Tuning a nanobody against a Lentzea helix-turn-helix protein

The target is a helix-turn-helix domain-containing protein from Lentzea, or possibly one domain of it: MSTGGRNQLGTDLDELRLLAGLSYRELARRTGCARSTLHDALTGRRFPRLDTVLAIARACGGDITRWRLRWVAACRRSGAAHGRDDVDQTQLTGVV

The starting binder is this nanobody: DVQLQASGGGSVQAGGSLRLSCVASQNVDYWGLQGWYRQVPGSQRERVALIGPPQQLTAGSVEGRFTISRDNAKNSIYLQMNNLKPEDSAVYYCRAAHEEGYWGQGTQVTVSS

Predicted starting complex, target first:
């Protein structure tokens, strides 16, 4: 699994935005993030920073704890590119 | 790994109804986004319905005809499809967004005019 490709975390965040009924413009206003940052994160083109993920989740009324765990799990998958096997699918944390 | 099993597909005449079920192998009340998608051969998979606590939405093309629901006690989500049209014919997939996002096996829906 390539670290340079699209990632499911970003596309799942975009679905959260859709469920909340927010446009990219409204999300930018609520999060204070630049539209380009949001676009890169939500299209899955770039792996987002944790603070960006949490800002989006908060603005969309999402469960912050769950989205933090999602970010940690996705980060582990991305960081495990060194000799990758099956990805650990636990919700464990400890990676920032 | 979480395993998802979709069922309830089949053949119906236009105007008919079907109810799809998606059962997860593990408790899903901890999970975030869950949804149904469909794919016609040669096309990309398209989103049909999403459910995330406490909201849900359906695609405009099926608005008012399809309803997504969730039963946490049965580790299941459902798609009630009413007033089916031939353009609804596709393989339907369910998805449970856990840490890595899991896909179910597809179930064929065929609507004849």
């Amino acid at each position: 699994m390539s670290t340079g490709g699209r990632n499911q975390l970003g596309t799942d965040l975009d679905e959260l935005r859709l469920l909340a009924g927010l446009s990219y413009r409204e999300l930018a206003r609520r999060t204070g993030c630049a539209r380009s940052t949001l676009h890169d994160a939500l299209t899955g083109r770039r792996f987002p920073r944790l603070d960006t993920v949490l800002a989006i989740a908060r603005a969309c009324g999402g469960d912050i704890t769950r989205w933090r765990l999602r970010w940690v799990a996705a980060c582990r998958r991305s960081g495990a590119a060194h000799g990758r096997d099956d990805v650990d699918q636990t919700q464990l944390t400890g990676v920032v | 790994d979480v395993q998802l099993q979709a069922s309830g597909g089949g053949s119906v005449q236009a105007g008919g109804s079907l109810r799809l079920s998606c059962v997860a192998s593990q408790n899903v009340d901890y999970w975030g986004l869950q949804g149904w998608y469909r794919q016609v051969p040669g096309s990309q998979r398209e989103r049909v319905a999403l459910i995330g606590p406490p909201q849900q939405l359906t695609a405009g093309s099926v608005e008012g005809r399809f309803t997504i629901s969730r039963d946490n006690a049965k580790n299941s989500i459902y798609l009630q499809m009413n007033n089916l049209k031939p353009e609804d014919s596709a393989v339907y997939y369910c998805r449970a967004a856990h840490e890595e996002g899991y896909w179910g096996q597809g179930t064929q829906v065929t609507v004849s005019s």

The site lies mainly on two helical stretches of the target. One offers the acidic Asp12 and Glu15 alongside the greasy Leu18 and Leu19, and the other carries Trp67 and the positively charged Arg66, Arg70 and Arg77. Residues are numbered sequentially along each chain, with no antibody numbering scheme.

At the start, the nanobody meets the first stretch with Leu33 of its CDR1 loop, several CDR2 and CDR3 residues, and the framework's Tyr37 and Arg47. Its Tyr30 and Glu100 reach the second. Nothing here is measured in a lab: every structure and outcome comes from a prediction model. Each design is compared with the parent sequence, meaning the best one so far.

The first design makes G32L in CDR1, which is predicted to improve binding greatly. The binder's Gly32 has no steady contact with the target, whereas leucine packs against target Arg66, Trp67 and Arg70. The neighbouring binder Leu33 now reaches Trp67 too. Arginine has a hydrocarbon stem beneath its charged tip, so these arginines and the tryptophan probably form a nonpolar nook that glycine leaves empty. G32L joins the parent sequence.

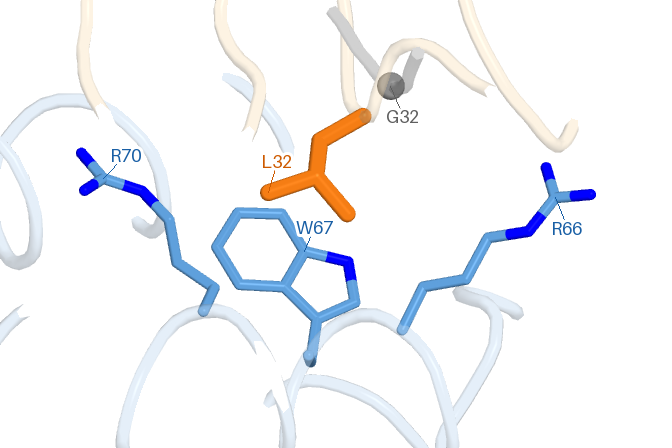
G32L beside target Arg66, Trp67 and Arg70, with the old residue in gray, the new side chain in orange and the target's residues in blue. Dashes in these pictures mark polar contacts in a single prediction; the text follows the consensus of the predictions, so the two can differ.

G52I, in CDR2, comes out far behind in the prediction. The binder's Gly52 only grazes target Leu19, and with isoleucine there the model cannot place the nanobody with confidence. There may be no room for a branched side chain, or the loop may need glycine's backbone freedom. Gly52 stays.

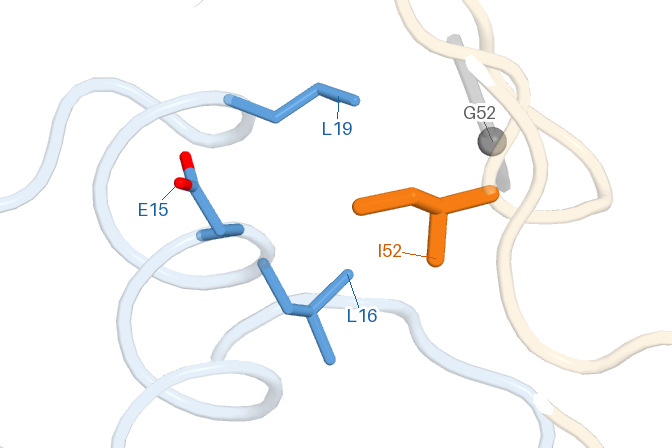
G52I, shown with target Glu15, Leu16 and Leu19.

Combining Y30L in CDR1 with P53R in CDR2 gives a poorer predicted binder. The binder's Tyr30 rests against target Arg66, which leucine hardly reaches. Its Pro53 brushes target Leu16 and Gly61, while the replacement arginine brings a positive charge close to Arg66. Binder Gln55 gains packing on target Leu19, but lost contact and charge repulsion could each outweigh that. The blame cannot be divided, and both mutations are dropped.

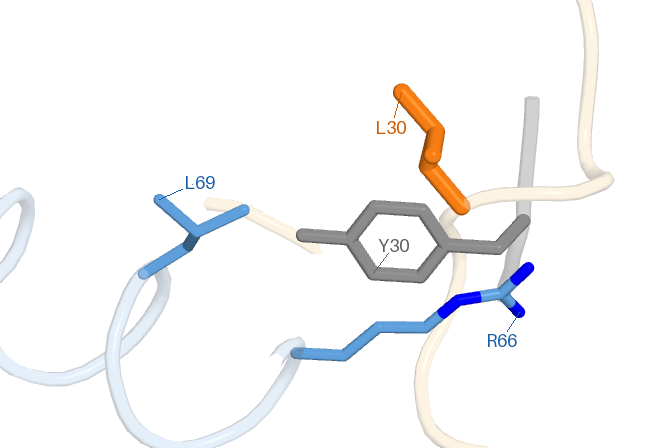
The Y30L half of the pair, with target Arg66 and Leu69.

L50Y in CDR2 is predicted to be very harmful. The binder's Leu50 sits against target Glu15 and Leu19, and the tyrosine version yields no reliable docked structure. A rigid ring with a polar tip may be too much for a space that suits leucine, though there are no trustworthy new contacts to confirm it.

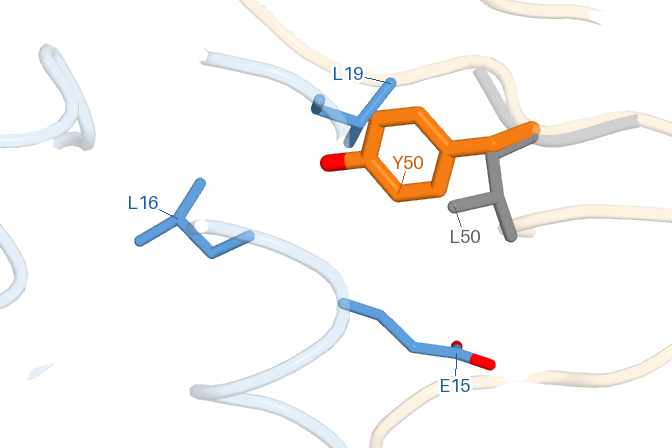
L50Y laid onto the parent's pose, with target Glu15, Leu16 and Leu19.

Y30I, made on its own, is predicted to impair binding. Isoleucine keeps only a faint touch on target Arg66, where tyrosine packs. Elsewhere, binder Leu33 trades target Asp12 for Leu16, and binder Glu100 loses its salt bridge to target Arg77. An aromatic ring can lie along an arginine, and losing that support may let the whole interface shift. The parent keeps Tyr30.

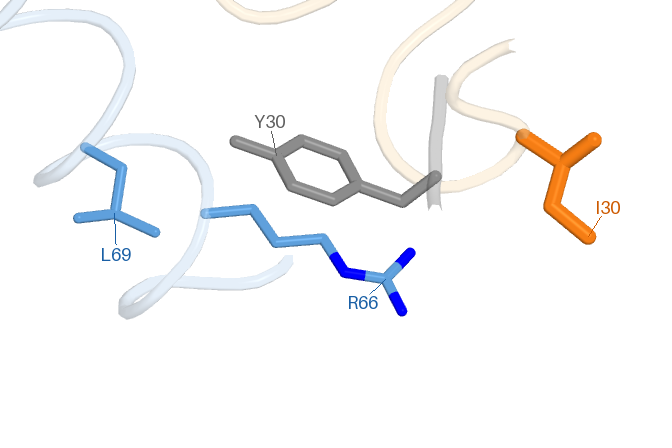
Y30I near target Arg66 and Leu69.

With P54F in CDR2, the design comes out behind in the prediction. Proline and phenylalanine both just skim target Gly61, so the ring finds nothing new to hold. Meanwhile, the binder loses Tyr30's packing on target Arg66, Leu33's on Trp67 and Glu99's backbone hydrogen bond to Arg70, although Leu33 picks up target Leu16. Proline restricts the backbone, so its job may be to hold the loop in shape.

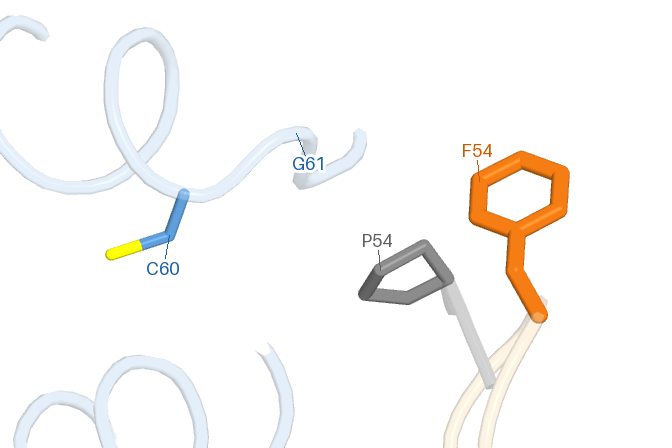
P54F next to target Cys60 and Gly61.

E99D in CDR3 is predicted to be helpful. The binder's Glu99 packs on target Ala73 and makes a backbone hydrogen bond to Arg70, while the shorter aspartate makes its backbone bond to Arg77. Binder Tyr37 adds packing on target Glu15, but binder Arg95 also comes near the like-charged target Arg70. These mixed changes do not clearly explain the gain. E99D is carried forward alongside G32L.

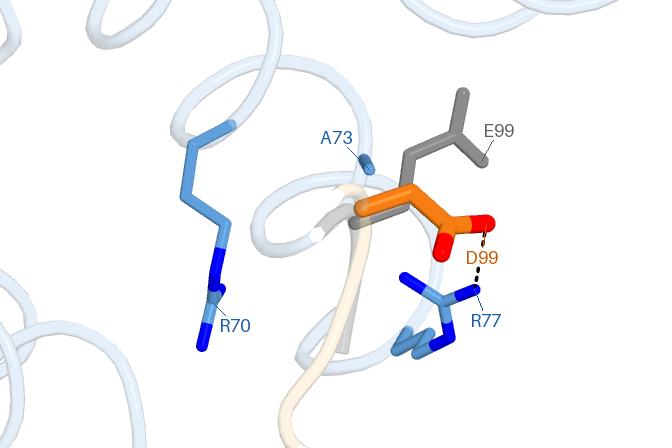
E99D among target Arg70, Ala73 and Arg77.

Y30I is tried again on this new parent sequence and is a much poorer predicted binder. Once more, isoleucine scarcely meets the target Arg66 that tyrosine leans on, and binder Tyr37 gives up its packing on target Glu15. New backbone hydrogen bonds, from binder Asp29 to Arg66 and binder His98 to target Arg70, do not rescue it. The preference for tyrosine holds in both backgrounds.

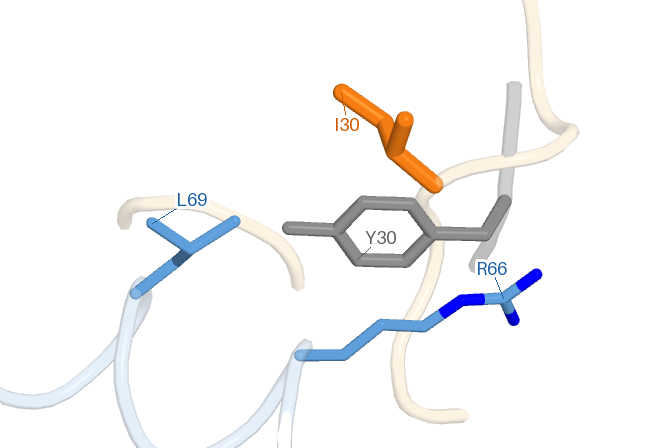
Y30I in the Asp99 background, with target Arg66 and Leu69.

The CDR1 pair L32F and L33M is predicted to impair binding severely. Phenylalanine keeps Leu32's contacts with target Arg66 and Trp67 but misses Arg70. Methionine keeps Leu33's contacts with target Asp12 and Trp67 and spreads onto Glu15, Leu16 and Leu19. Touching more of the target evidently need not mean fitting it better. Either mutation could be responsible, and neither is kept.

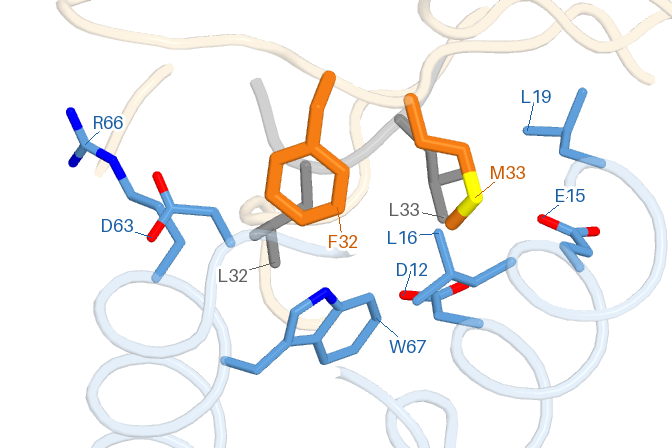
L32F and L33M with target Asp12, Glu15, Leu16, Leu19, Asp63, Arg66 and Trp67.

G101K in CDR3 is predicted to do a great deal of harm. The binder's Gly101 makes a backbone hydrogen bond to target Gln8, whereas lysine holds no lasting contact. Binder Leu33 also slips from target Asp12 to Leu16, and binder His98 gains a backbone bond to target Arg70. Glycine may allow a turn that brings the backbone up to Gln8, something a side chain would hinder.

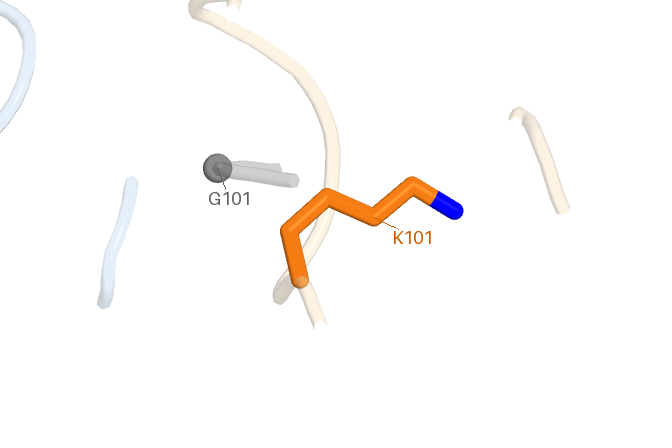
G101K, with the old binder laid onto the new pose and no target residue close enough to draw.

L32W leaves the design far behind in the prediction. Where the binder's leucine nestles among target Arg66, Trp67 and Arg70, tryptophan keeps only Arg70, and binder Leu33 loses Trp67 as well. The double ring seems too large to enter the nook and may hold CDR1 away from it.

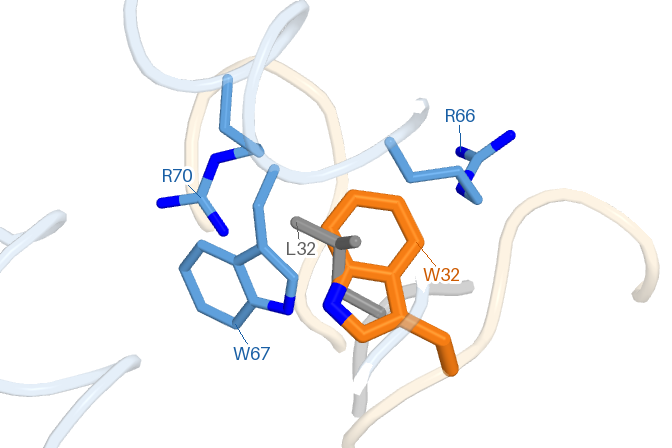
L32W against target Arg66, Trp67 and Arg70.

L32I, a much subtler swap, is predicted to be harmful. Isoleucine packs on the same target Arg66, Trp67 and Arg70 as leucine, and binder Gln55 even gains packing and a hydrogen bond at target Leu19. The contacts therefore do not account for the loss. Isoleucine branches closer to the backbone, which may suit the loop or the nook less well. Leu32 remains.

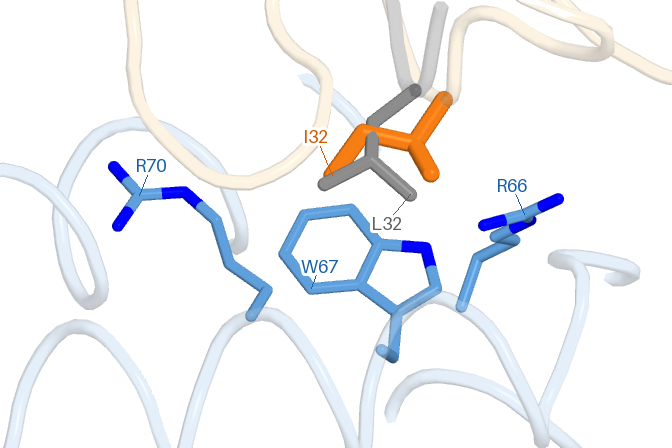
L32I with target Arg66, Trp67 and Arg70.

The L50W design is a far poorer predicted binder. Tryptophan still lies on target Leu19 but loses the contact that leucine makes with Glu15. Taken with L50Y, this suggests that binder position 50 has room for a compact aliphatic side chain and copes badly with a large ring.

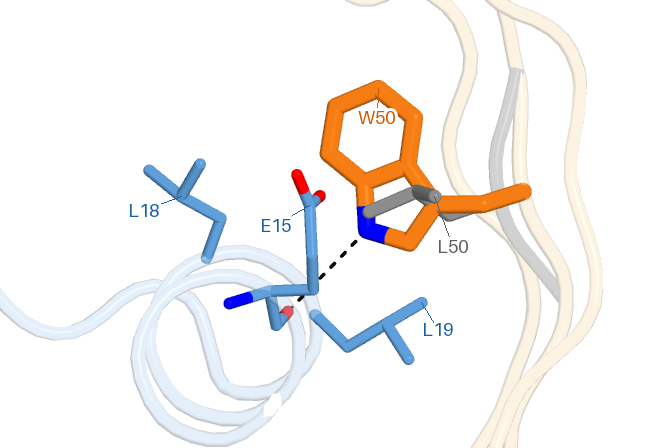
L50W beside target Glu15, Leu18 and Leu19.

Y30K is predicted to impair binding sharply. Lysine packs on target Arg66, as tyrosine does, and backbone hydrogen bonds to that arginine appear at binder positions 30 and 31. However, binder Leu33 lets go of target Asp12, and binder Tyr37 stops packing on target Glu15. A positive charge is probably a poor neighbour for arginine, so reaching Arg66 may pay only with the right chemistry.

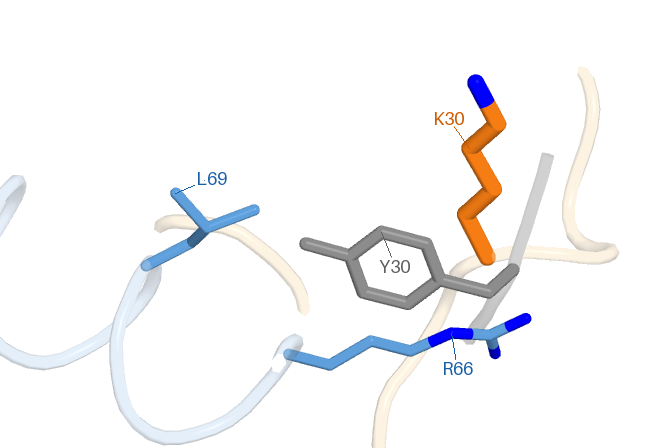
Y30K near target Arg66 and Leu69.

D99V comes out a long way behind in the prediction. In place of aspartate's backbone bond to target Arg77, valine makes one to Arg70 and packs on Ala73, while binder Leu33 moves from target Asp12 to Leu16. Valine's own contacts match those of the earlier glutamate, so they explain little. The missing negative charge may matter among these arginines, or valine's branching may strain CDR3.

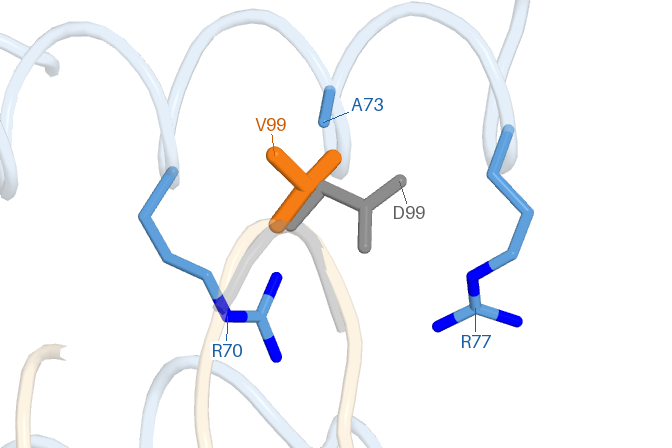
D99V with target Arg70, Ala73 and Arg77.

Q56V in CDR2 is predicted to be harmless, scoring about level with the parent sequence. Glutamine and valine both make only glancing contact with target Leu19, and binder Leu57's loss of packing on that residue has no evident cost. Position 56 appears peripheral. With nothing gained, Gln56 stays.

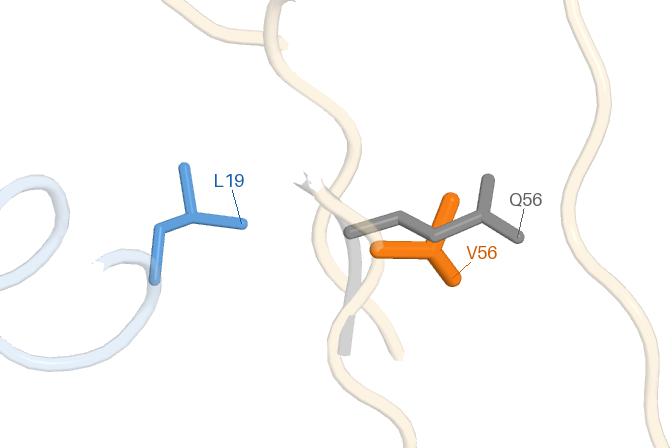
Q56V beside target Leu19.

Together, Q55N and L57W in CDR2 are predicted to improve binding. The binder's Gln55 only brushes target Leu19 and Ala20, while asparagine packs on Leu19 and hydrogen bonds to its backbone. Tryptophan rests on target Leu18, where Leu57 touches both Leu18 and Leu19. Binder Arg47 gains a salt bridge to target Asp14 and binder Leu50 reaches Leu18, though binder Glu100 stops packing on target Arg77. The pair seems to seat CDR2 more snugly on this helix, but neither mutation can claim the credit alone. Both are kept.

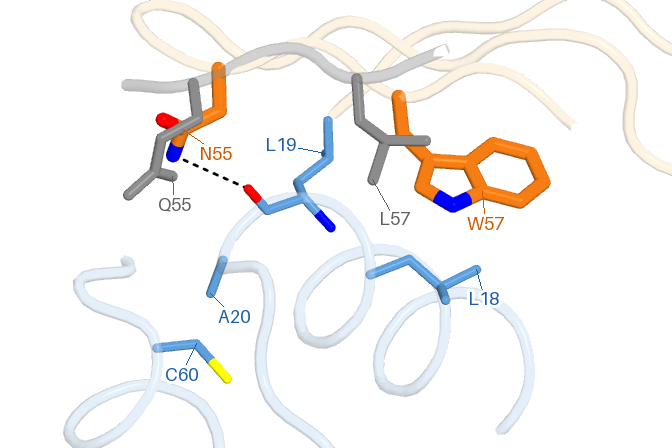
Q55N and L57W with target Leu18, Leu19, Ala20 and Cys60.

The best design overall carries G32L, Q55N, L57W and E99D, and it is a far better predicted binder than the start, with a confidently modelled interface: DVQLQASGGGSVQAGGSLRLSCVASQNVDYWLLQGWYRQVPGSQRERVALIGPPNQWTAGSVEGRFTISRDNAKNSIYLQMNNLKPEDSAVYYCRAAHDEGYWGQGTQVTVSS

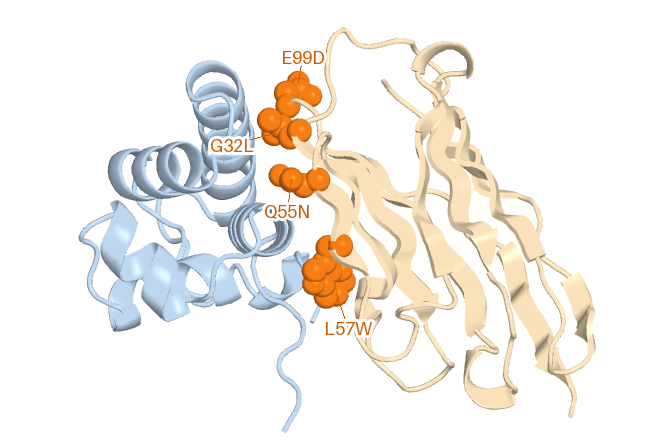
The whole final complex, with the target in pale blue, the binder in pale orange and the side chains that differ from the start as orange spheres.

On the target's arginine-rich helix, the predictions favor a medium-sized hydrophobic side chain tucked among Arg66, Trp67 and Arg70. Leucine at binder position 32 is the best fit tried, flanked by Tyr30 on target Arg66 and Leu33 bridging target Trp67 and Asp12. They also favor acidic CDR3 residues here. Binder Glu100 forms a salt bridge with target Arg77, and Asp99 is preferred at its position, although its backbone bond returns to target Arg70 in the final model.

On the acidic helix, the favored binder supplies positive and polar partners: Arg47 for target Asp14 and Glu15, Tyr37 for Glu15, and Arg95 for Gln8 and Asp12. These binder residues are never mutated, so the evidence for them is their modelled contacts alone. The target's Leu18 and Leu19 are covered by a compact binder Leu50, with Asn55 and Trp57 favored as a pair.

The predictions argue against large rings at binder positions 32 and 50, isoleucine at 30 or 32, valine at 99 and added positive charge near target Arg66. They also favor leaving the binder's Gly52, Pro54 and Gly101 alone, probably because those residues shape the loops that present the contacts.